Designing a minibinder against UPF0235 protein DCQ82_01585

The target is UPF0235 protein DCQ82_01585 from the Parcubacteria group, or possibly one domain of it.

Target sequence: MCRLKVKVTANAHRPGLVALIDKVLHCKVSSPPVDGRANRELEETLAEVLKLAKGSVNVRWGHMARIKTVEVEEIDETKLFAILRQHLARSERE

Starting binder sequence: SREEIIDELYDMLDEEGEGFVEEMEKSPKPARKIKREANRVKNRTIRRMYRIARRNGLPISVAKALRDYHQRYLEEALDFLLSQ

Folding the sequences together gives this model.
Amino acid sequence: MCRLKVKVTANAHRPGLVALIDKVLHCKVSSPPVDGRANRELEETLAEVLKLAKGSVNVRWGHMARIKTVEVEEIDETKLFAILRQHLARSERE
Amino acid sequence: SREEIIDELYDMLDEEGEGFVEEMEKSPKPARKIKREANRVKNRTIRRMYRIARRNGLPISVAKALRDYHQRYLEEALDFLLSQ
Repeated sequence: MCRLKVKVTANAHRPGLVALIDKVLHCKVSSPPVDGRANRELEETLAEVLKLAKGSVNVRWGHMARIKTVEVEEIDETKLFAILRQHLARSERE
Repeated sequence: SREEIIDELYDMLDEEGEGFVEEMEKSPKPARKIKREANRVKNRTIRRMYRIARRNGLPISVAKALRDYHQRYLEEALDFLLSQ
């Protein structure tokens, strides 16, 4: 299990992972930041990118904050960042 | 610009809150010490934020929104730290 800092932009026209800067993931979600919808979309998006079960990714704190702390189960930090970097590199080519 | 200053203040508030949690997690601490430190960080950070906001001519309503954001963040962080 490891922790990931995520800076979230809600109500985004083009959702997805944007960049990884100093171990902070910048992410856009299409959901509004109400009733936990942005947080749930973030969790689902990350689980999908990391190929983990939906319950493996949880916003741990910062639910109402711009920068959030996410816990990711069943993965180590090295593999986590490797997958994120690979995903971001593929998105630039597409 | 005013937007850039506001964004920098939010970044500062996020950094202070994250730093507080990291510091509290370095060693076991009694709940009273964690609560006391949270108040100390809050008051110091809010004073610094108001100083920067005033220096840059930000409306008081904006400064109050930044204060409320920081208080809420630290309350959630405190709940997290005390629930472990």

Every structure and outcome here is a computer prediction of the interface, and none is a laboratory measurement.

Round 1. Is Gly19→Asn, in helix 1 of the starting binder, predicted to strengthen binding to the target? Prediction: No, binding stays about the same. Neither glycine nor asparagine makes a lasting contact with the target here, so the added amide appears to have nothing to engage. The starting design remains the current lead.

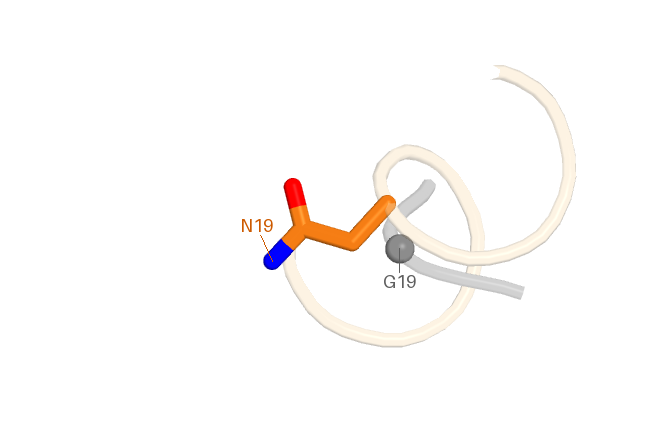
The binder's Gly19→Asn, with no target residue near enough to draw; close-ups show old side chains in gray, new ones in orange and target residues in blue. Throughout, dashed lines are the polar contacts of just the one model drawn; only those that persist from model to model count as bonds in the text.

Round 2. Are Glu76→Lys and Phe80→Leu, both in binder helix 3, likely to hurt the modelled interaction? Prediction: Yes, they likely hurt it. Glu76 lies against the target's Gly62 and His63, hydrogen bonding to both backbones and to the histidine side chain. Phe80 rests on the target's Arg3, Arg60 and Trp61. The variant cannot be placed reliably on the target. Lysine cannot accept those hydrogen bonds and leucine lacks a broad aromatic face, so either could be responsible. Both are dropped.

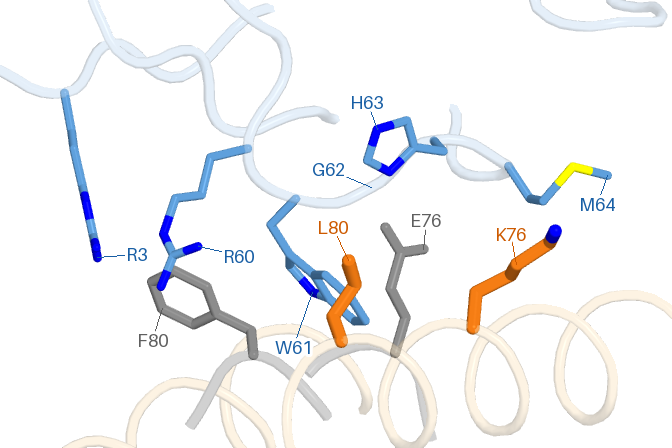
The binder's Glu76→Lys and Phe80→Leu beside target Arg3, Arg60, Trp61, Gly62 and His63.

Round 3. Are Phe80→Leu and Ser83→Gly, late in binder helix 3, positive, negative or null for predicted affinity? Prediction: Negative, most likely. Again the bound arrangement is uncertain. Ser83 has no regular target partner, which casts suspicion on the loss of the Phe80 ring, a replacement shared with round 2. Glycine could also loosen the end of the helix, however. The current lead is unchanged.

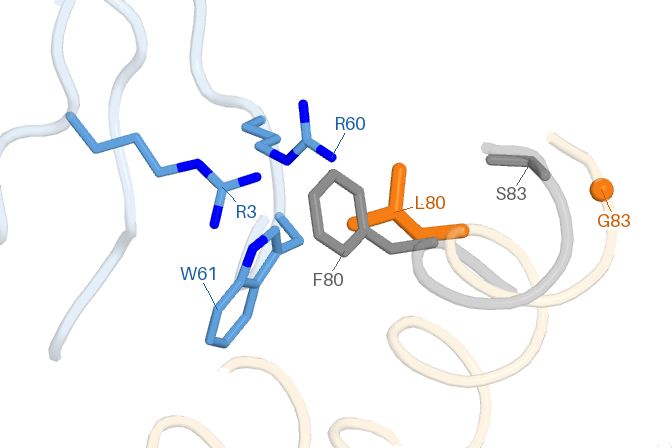
The binder's Phe80→Leu and Ser83→Gly with target Arg3, Arg60 and Trp61.

Round 4. Does Ala77→Gly, in binder helix 3, strengthen predicted binding? Prediction: Yes, it strengthens binding. Position 77 only grazes the target's Trp61, before and after. The gain appears a turn away, where the binder's Tyr73 adds a backbone hydrogen bond to Trp61 and settles against the target's Gly62. Removing the methyl group may let the helix sit closer to the tryptophan, outweighing glycine's usual cost to a helix. This variant becomes the current lead.

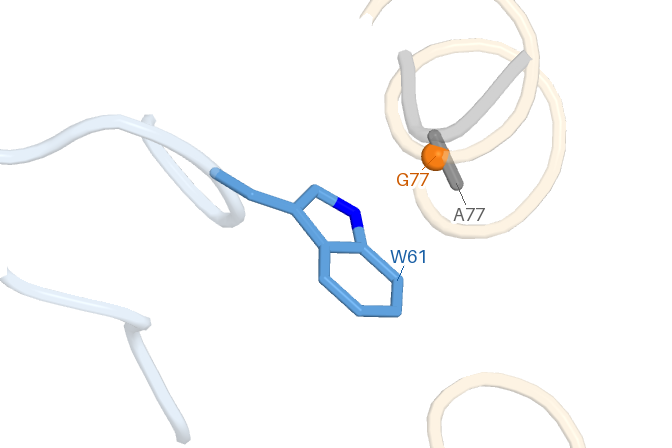
The binder's Ala77→Gly next to target Trp61.

Round 5. Would you expect Tyr10→Glu and Glu22→Gln, in binder helix 1, to hurt the interaction? Prediction: Yes, they likely hurt it badly. In the current lead, Tyr10 leans on the target's Arg66 and Glu22 forms a salt bridge with the target's Lys5. The variant has no dependable binding position. It gives up both an aromatic surface for the arginine and a countercharge for the lysine, and the two costs cannot be separated here. Neither replacement is kept.

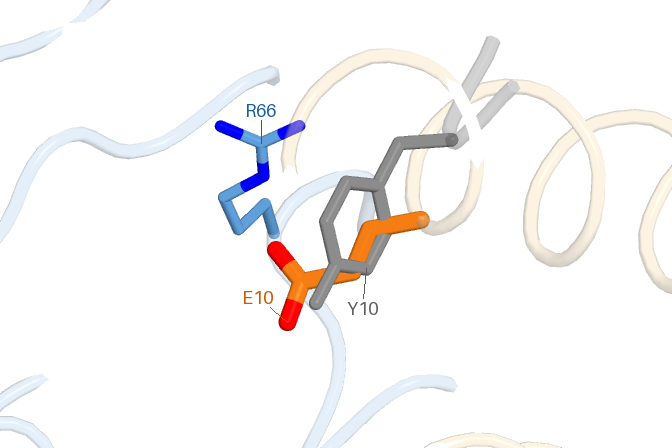
The binder's Tyr10→Glu beside target Arg66.

Round 6. Rate Glu15→Ser in binder helix 1, together with Ile34→Met in helix 2, as positive, negative or null for predicted affinity. Prediction: Positive, most likely. Neither position holds a contact with the target in either version, so the contacts do not explain the gain, and neither replacement can be singled out. Both enter the current lead.

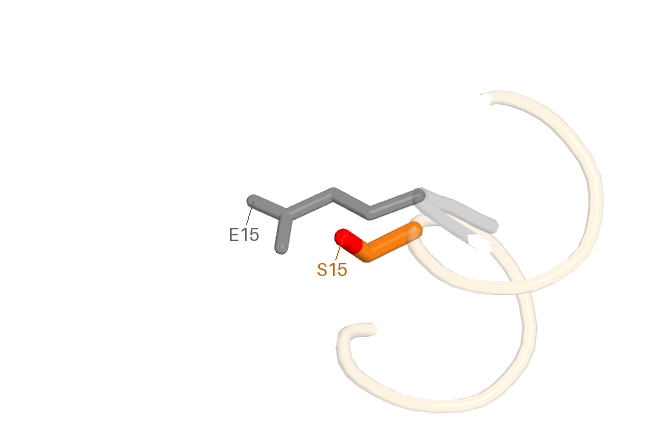
The binder's Glu15→Ser, with no target residue close enough to draw.

Round 7. Do Gly17→Ala and Glu18→Ile in binder helix 1, with Ser27→Asn in the following loop, strengthen modelled binding? Prediction: Yes, they strengthen it. Gly17 merely brushes the target's Trp61, whereas alanine rests against it. Glu18 touches only the target's Ile67 in the current lead, while isoleucine reaches Lys5, Trp61 and Ile67. The binder's Tyr73 also trades its nonpolar contact with Ile67 for a hydrogen bond to that residue's backbone. Position 27 stays off the interface. Better nonpolar coverage of Trp61 and Ile67 is a plausible cause, though no replacement is tested alone. All three are carried forward.

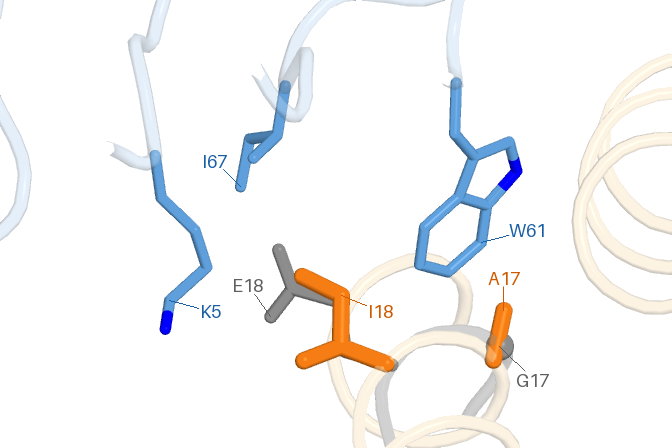
The binder's Glu18→Ile and Gly17→Ala with target Lys5, Trp61 and Ile67.

Round 8. Is Lys26→Arg, in binder helix 1, likely to hurt the predicted interaction? Prediction: No, the interaction probably stays the same. One long, positive side chain replaces another, and neither engages the target consistently. The current lead keeps Lys26.

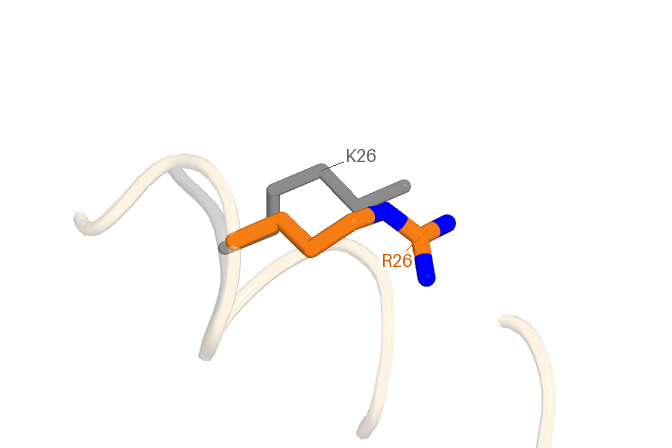
The binder's Lys26→Arg, with no target residue within drawing range.

Round 9. How do Asp14→Phe in binder helix 1, and Glu76→Ile and Phe80→Trp in helix 3, rate for predicted affinity: positive, negative or null? Prediction: Strongly negative, most likely. Asp14 sits against the target's Ile67, Glu76 hydrogen bonds to the Gly62–His63 loop while also touching Trp61, and Phe80 covers Arg3, Arg60 and Trp61. No convincing complex emerges for the variant. Isoleucine cannot make the glutamate's hydrogen bonds, and the larger rings may crowd their sites, but the blame cannot be divided. All three are discarded.

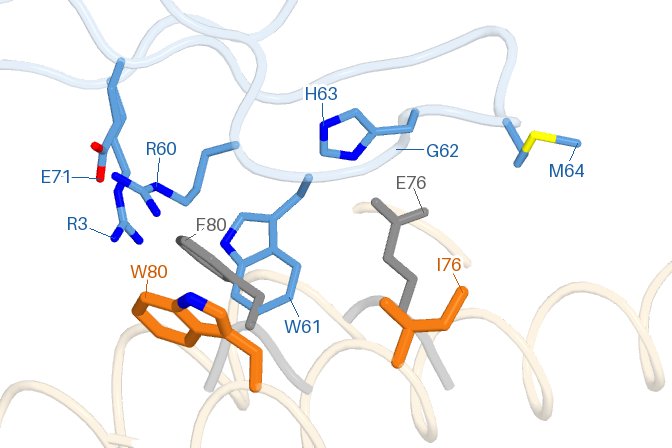
The binder's Glu76→Ile and Phe80→Trp among target Arg3, Arg60, Trp61, Gly62 and His63.

Round 10. Are Glu22→Asp and Lys26→Arg, in binder helix 1, expected to strengthen binding? Prediction: No, binding stays about the same. Aspartate keeps the negative charge but is one carbon shorter, and the salt bridge to the target's Lys5 dwindles to a glancing contact. Position 26 still has no target partner. Since Lys26→Arg is neutral alone, the salt bridge seems to contribute little. The current lead stands.

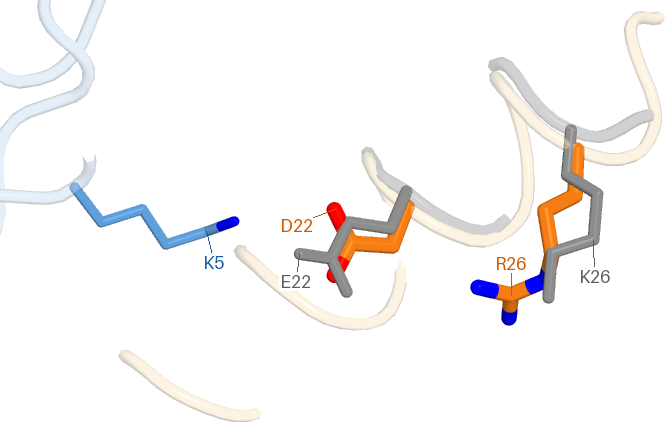
The binder's Glu22→Asp and Lys26→Arg, shown with target Lys5.

Round 11. Could you say whether Asp14→Gly, in binder helix 1, is likely to hurt the modelled interaction? Prediction: Yes, it likely hurts it a great deal. Asp14 lies against the target's Ile67, and glycine leaves that contact empty. Two hydrogen bonds from helix 3 also vanish, one from the Tyr73 backbone to target Trp61 and one from Gln84 to target Arg3. Losing the acidic side chain, perhaps along with some helix rigidity, seems to unsettle the wider interface. Asp14 is retained.

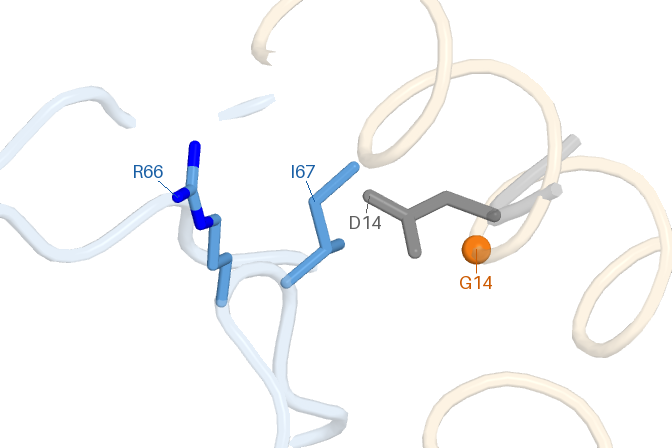
The binder's Asp14→Gly near target Arg66 and Ile67.

Round 12. Rate Arg72→Asn, in binder helix 3, as positive, negative or null for computed affinity. Prediction: Positive, most likely. Both side chains only skim the target's Met64, and the hydrogen bond from the binder's Gln84 to target Arg3 is lost, so the contacts do not account for the gain. One possibility is that shedding a positive charge suits a target surface rich in arginine and lysine. Asn72 joins the current lead.

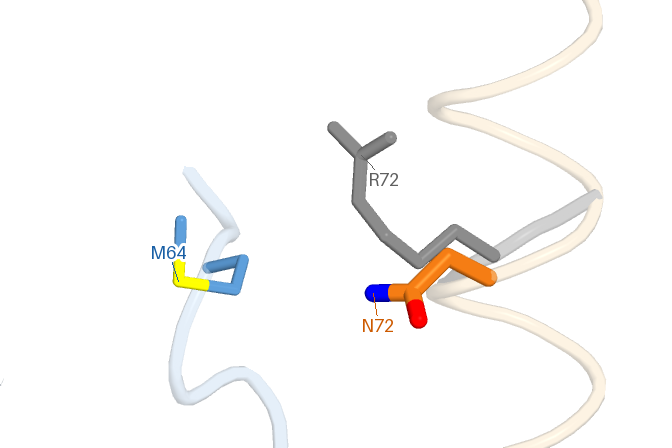
The binder's Arg72→Asn beside target Met64.

Round 13. Does Glu76→Lys on its own, in binder helix 3, strengthen predicted binding? Prediction: No, binding gets much weaker. Glu76 nestles against the target's Trp61, Gly62 and His63 and hydrogen bonds to the last two; with lysine, the binder has no trustworthy placement. This isolates a replacement from round 2, although on a later design. The loop probably needs a hydrogen bond acceptor, which neither lysine nor the isoleucine of round 9 supplies. Glu76 stays.

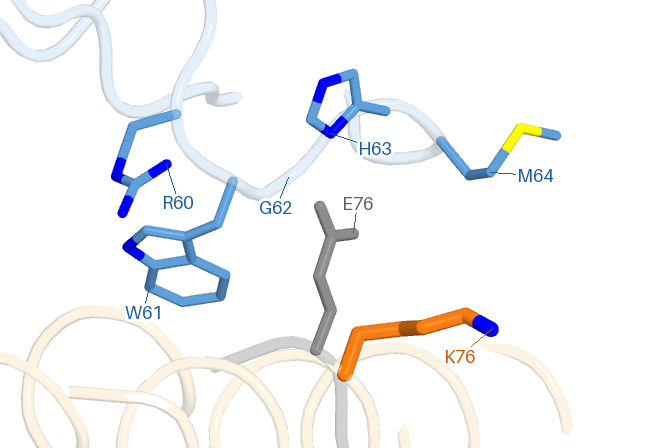
The binder's Glu76→Lys with target Arg60, Trp61, Gly62, His63 and Met64.

Round 14. Are Tyr10→Lys and Ala17→Val, in binder helix 1, expected to hurt the interaction? Prediction: Yes, they likely hurt it. Lysine still lies along the target's Arg66 and valine still meets Trp61, but Trp61 loses its contact with the binder's Ile18 and its hydrogen bond with the Tyr73 backbone. The branched valine may push those neighbors away, while lysine replaces an aromatic ring with a charge that repels arginine. Either could explain the decline, and neither is adopted.

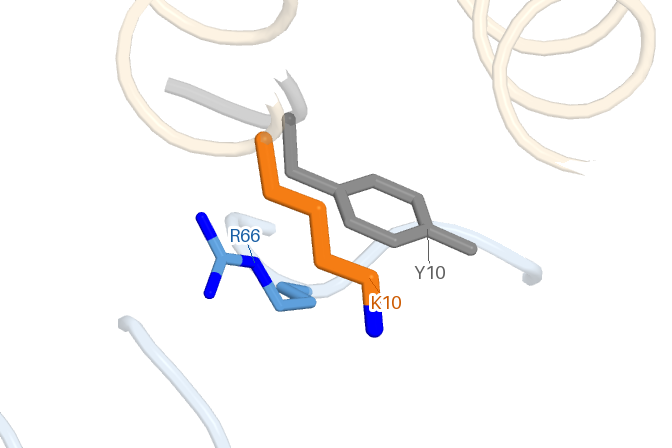
The binder's Tyr10→Lys beside target Arg66.

Round 15. Are Glu22→Asp in binder helix 1 and Lys64→Glu in helix 3 positive, negative or null for predicted affinity? Prediction: Null, most likely. As in round 10, the shorter acid hardly reaches the target's Lys5. Binder position 64 makes no sustained target contact with either charge. The hydrogen bond from the binder's Gln84 to target Arg3 returns without evident benefit, suggesting that both it and the Lys5 salt bridge are minor. The current lead is unchanged.

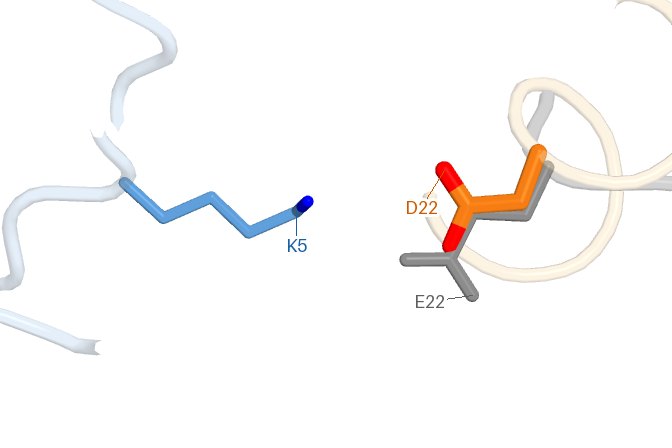
The binder's Glu22→Asp next to target Lys5.

Round 16. Do Lys42→Arg in binder helix 2 and Gln71→Glu in helix 3 strengthen computed binding? Prediction: No, binding stays about the same. Neither position has a persistent target contact before or after. As in round 15, making the binder more negative away from the interface brings no apparent gain. Neither replacement is carried forward.

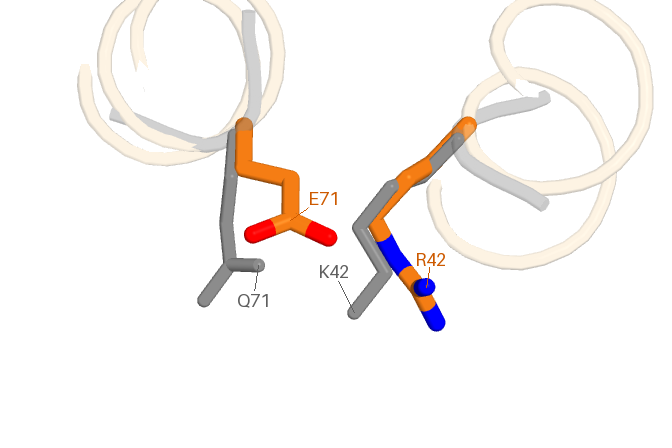
The binder's Lys42→Arg and Gln71→Glu, with no target residue near enough to show.

Round 17. Are Tyr10→Gly, Asp11→Ser and Val21→Leu, all in binder helix 1, likely to hurt the predicted interaction? Prediction: Yes, they likely hurt it severely. In the current lead, Tyr10 flanks the target's Arg66, Asp11 forms a salt bridge with it, and Val21 touches the target's Trp61. The variant's position on the target is unresolved. Stripping two partners from Arg66 is a plausible cause, though the larger leucine may also fit poorly beside Trp61. All three are dropped.

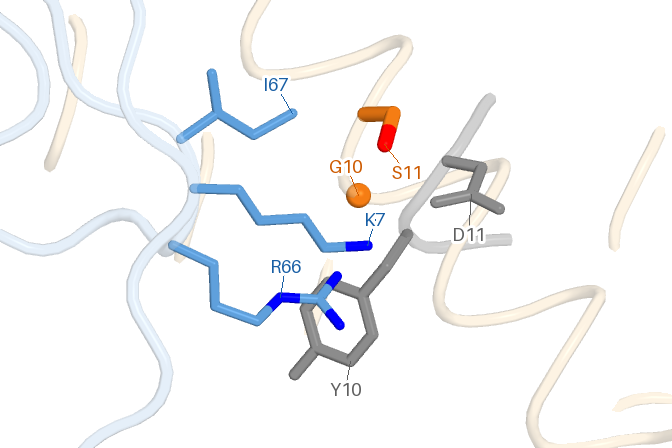
The binder's Asp11→Ser and Tyr10→Gly with target Lys7, Arg66 and Ile67.

Round 18. Rate Asp7→Asn, Asp14→Asn and Val21→Thr, in binder helix 1, as positive, negative or null for modelled affinity. Prediction: Strongly negative, most likely. In the current lead, Asp7, Asp11 and Asp14 all form salt bridges with the target's Arg66. Asn7 keeps only a hydrogen bond to it, Asn14 keeps only the contact with target Ile67, and even the unchanged Asp11 loses its bridge. Thr21 still touches the target's Trp61, but brings a hydroxyl to a nonpolar site. Because the side chains keep nearly the same shapes, lost charge is the likeliest explanation, although threonine may contribute. The current lead is retained.

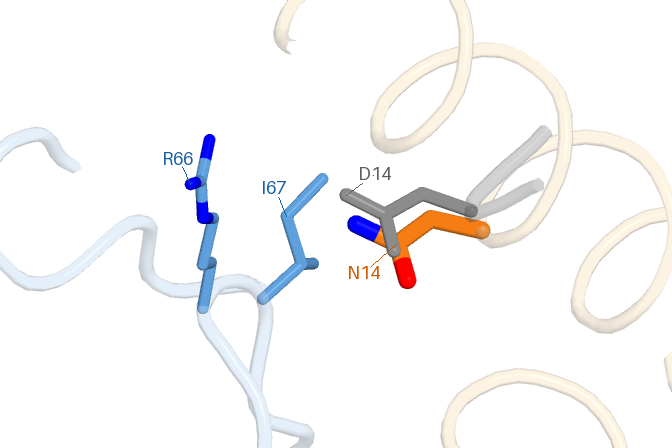
The binder's Asp14→Asn beside target Arg66 and Ile67.

Round 19. Are Val21→Phe and Glu25→Leu in binder helix 1, with Tyr69→Leu in helix 3, predicted to strengthen binding? Prediction: No, binding gets much weaker. Val21 abuts the target's Trp61, Glu25 forms a salt bridge with Arg3, and Tyr69 rests on Ala65 while hydrogen bonding to the Arg66 backbone. The variant yields no credible bound structure. The leucines can make neither polar interaction and phenylalanine may crowd Trp61, so any of the three could be at fault. None is kept.

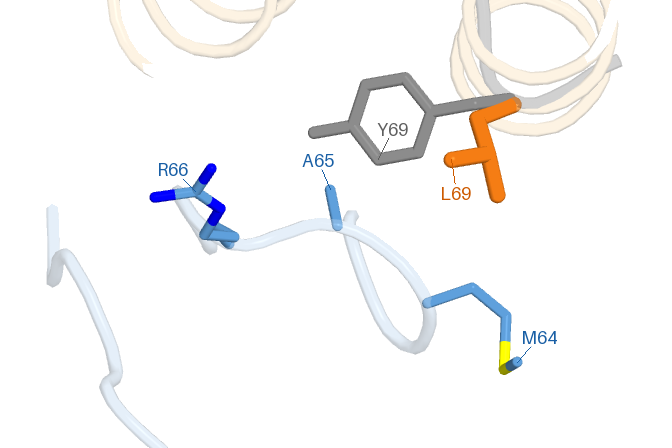
The binder's Tyr69→Leu with target Met64, Ala65 and Arg66.

The best design overall is the one from round 12, which carries Glu15→Ser, Gly17→Ala, Glu18→Ile, Ser27→Asn, Ile34→Met, Arg72→Asn and Ala77→Gly. It is predicted to bind far better than the starting design, and its interface is modelled with confidence.

Final binder sequence: SREEIIDELYDMLDSEAIGFVEEMEKNPKPARKMKREANRVKNRTIRRMYRIARRNGLPISVAKALRDYHQNYLEEGLDFLLSQ

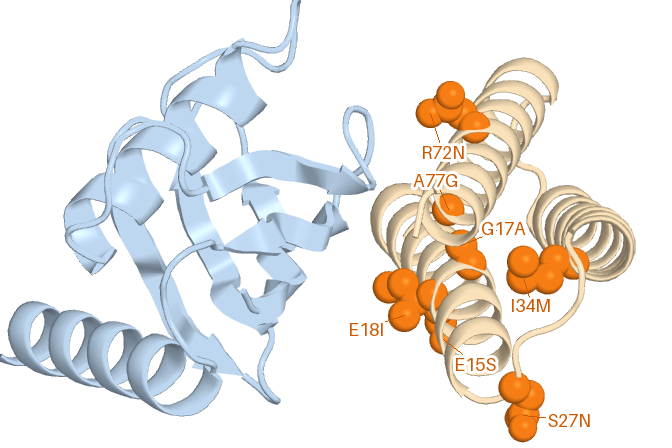
The whole final complex, with the target in pale blue, the binder in pale orange and the side chains that differ from the start as orange spheres.

For this target, the predictions favor a binder whose helices 1 and 3 close around Trp61 and the neighboring Ile67. On the binder, that means modest nonpolar side chains at Ala17, Ile18 and Val21, aromatic rings at Tyr73 and Phe80, and glycine at 77. Glycine's benefit is shown alone, whereas Ala17 and Ile18 are supported only as part of a group.

The polar contacts matter on either side of that patch. The predictions favor the binder's Glu76 as a hydrogen bond acceptor for the target's Gly62–His63 loop, and Asp7, Asp11, Asp14 and Tyr10 around the target's Arg66, with Tyr69 bonding to its backbone. Glu76 and Asp14 have the clearest support, since a single replacement at either sharply weakens predicted binding. The binder's Glu22 and Glu25 pair with target Lys5 and Arg3, though Glu22 tolerates shortening and Glu25 is never tested alone. Binder position 72 does better with asparagine than with arginine.

The replacements to avoid most clearly are lysine at binder position 76 and glycine at 14. On the weaker evidence of combined replacements, the predictions also disfavor neutralizing the acids around the target's Arg66, removing the binder's rings at 10, 69 or 80, and adding bulk at 17, 21 or 80.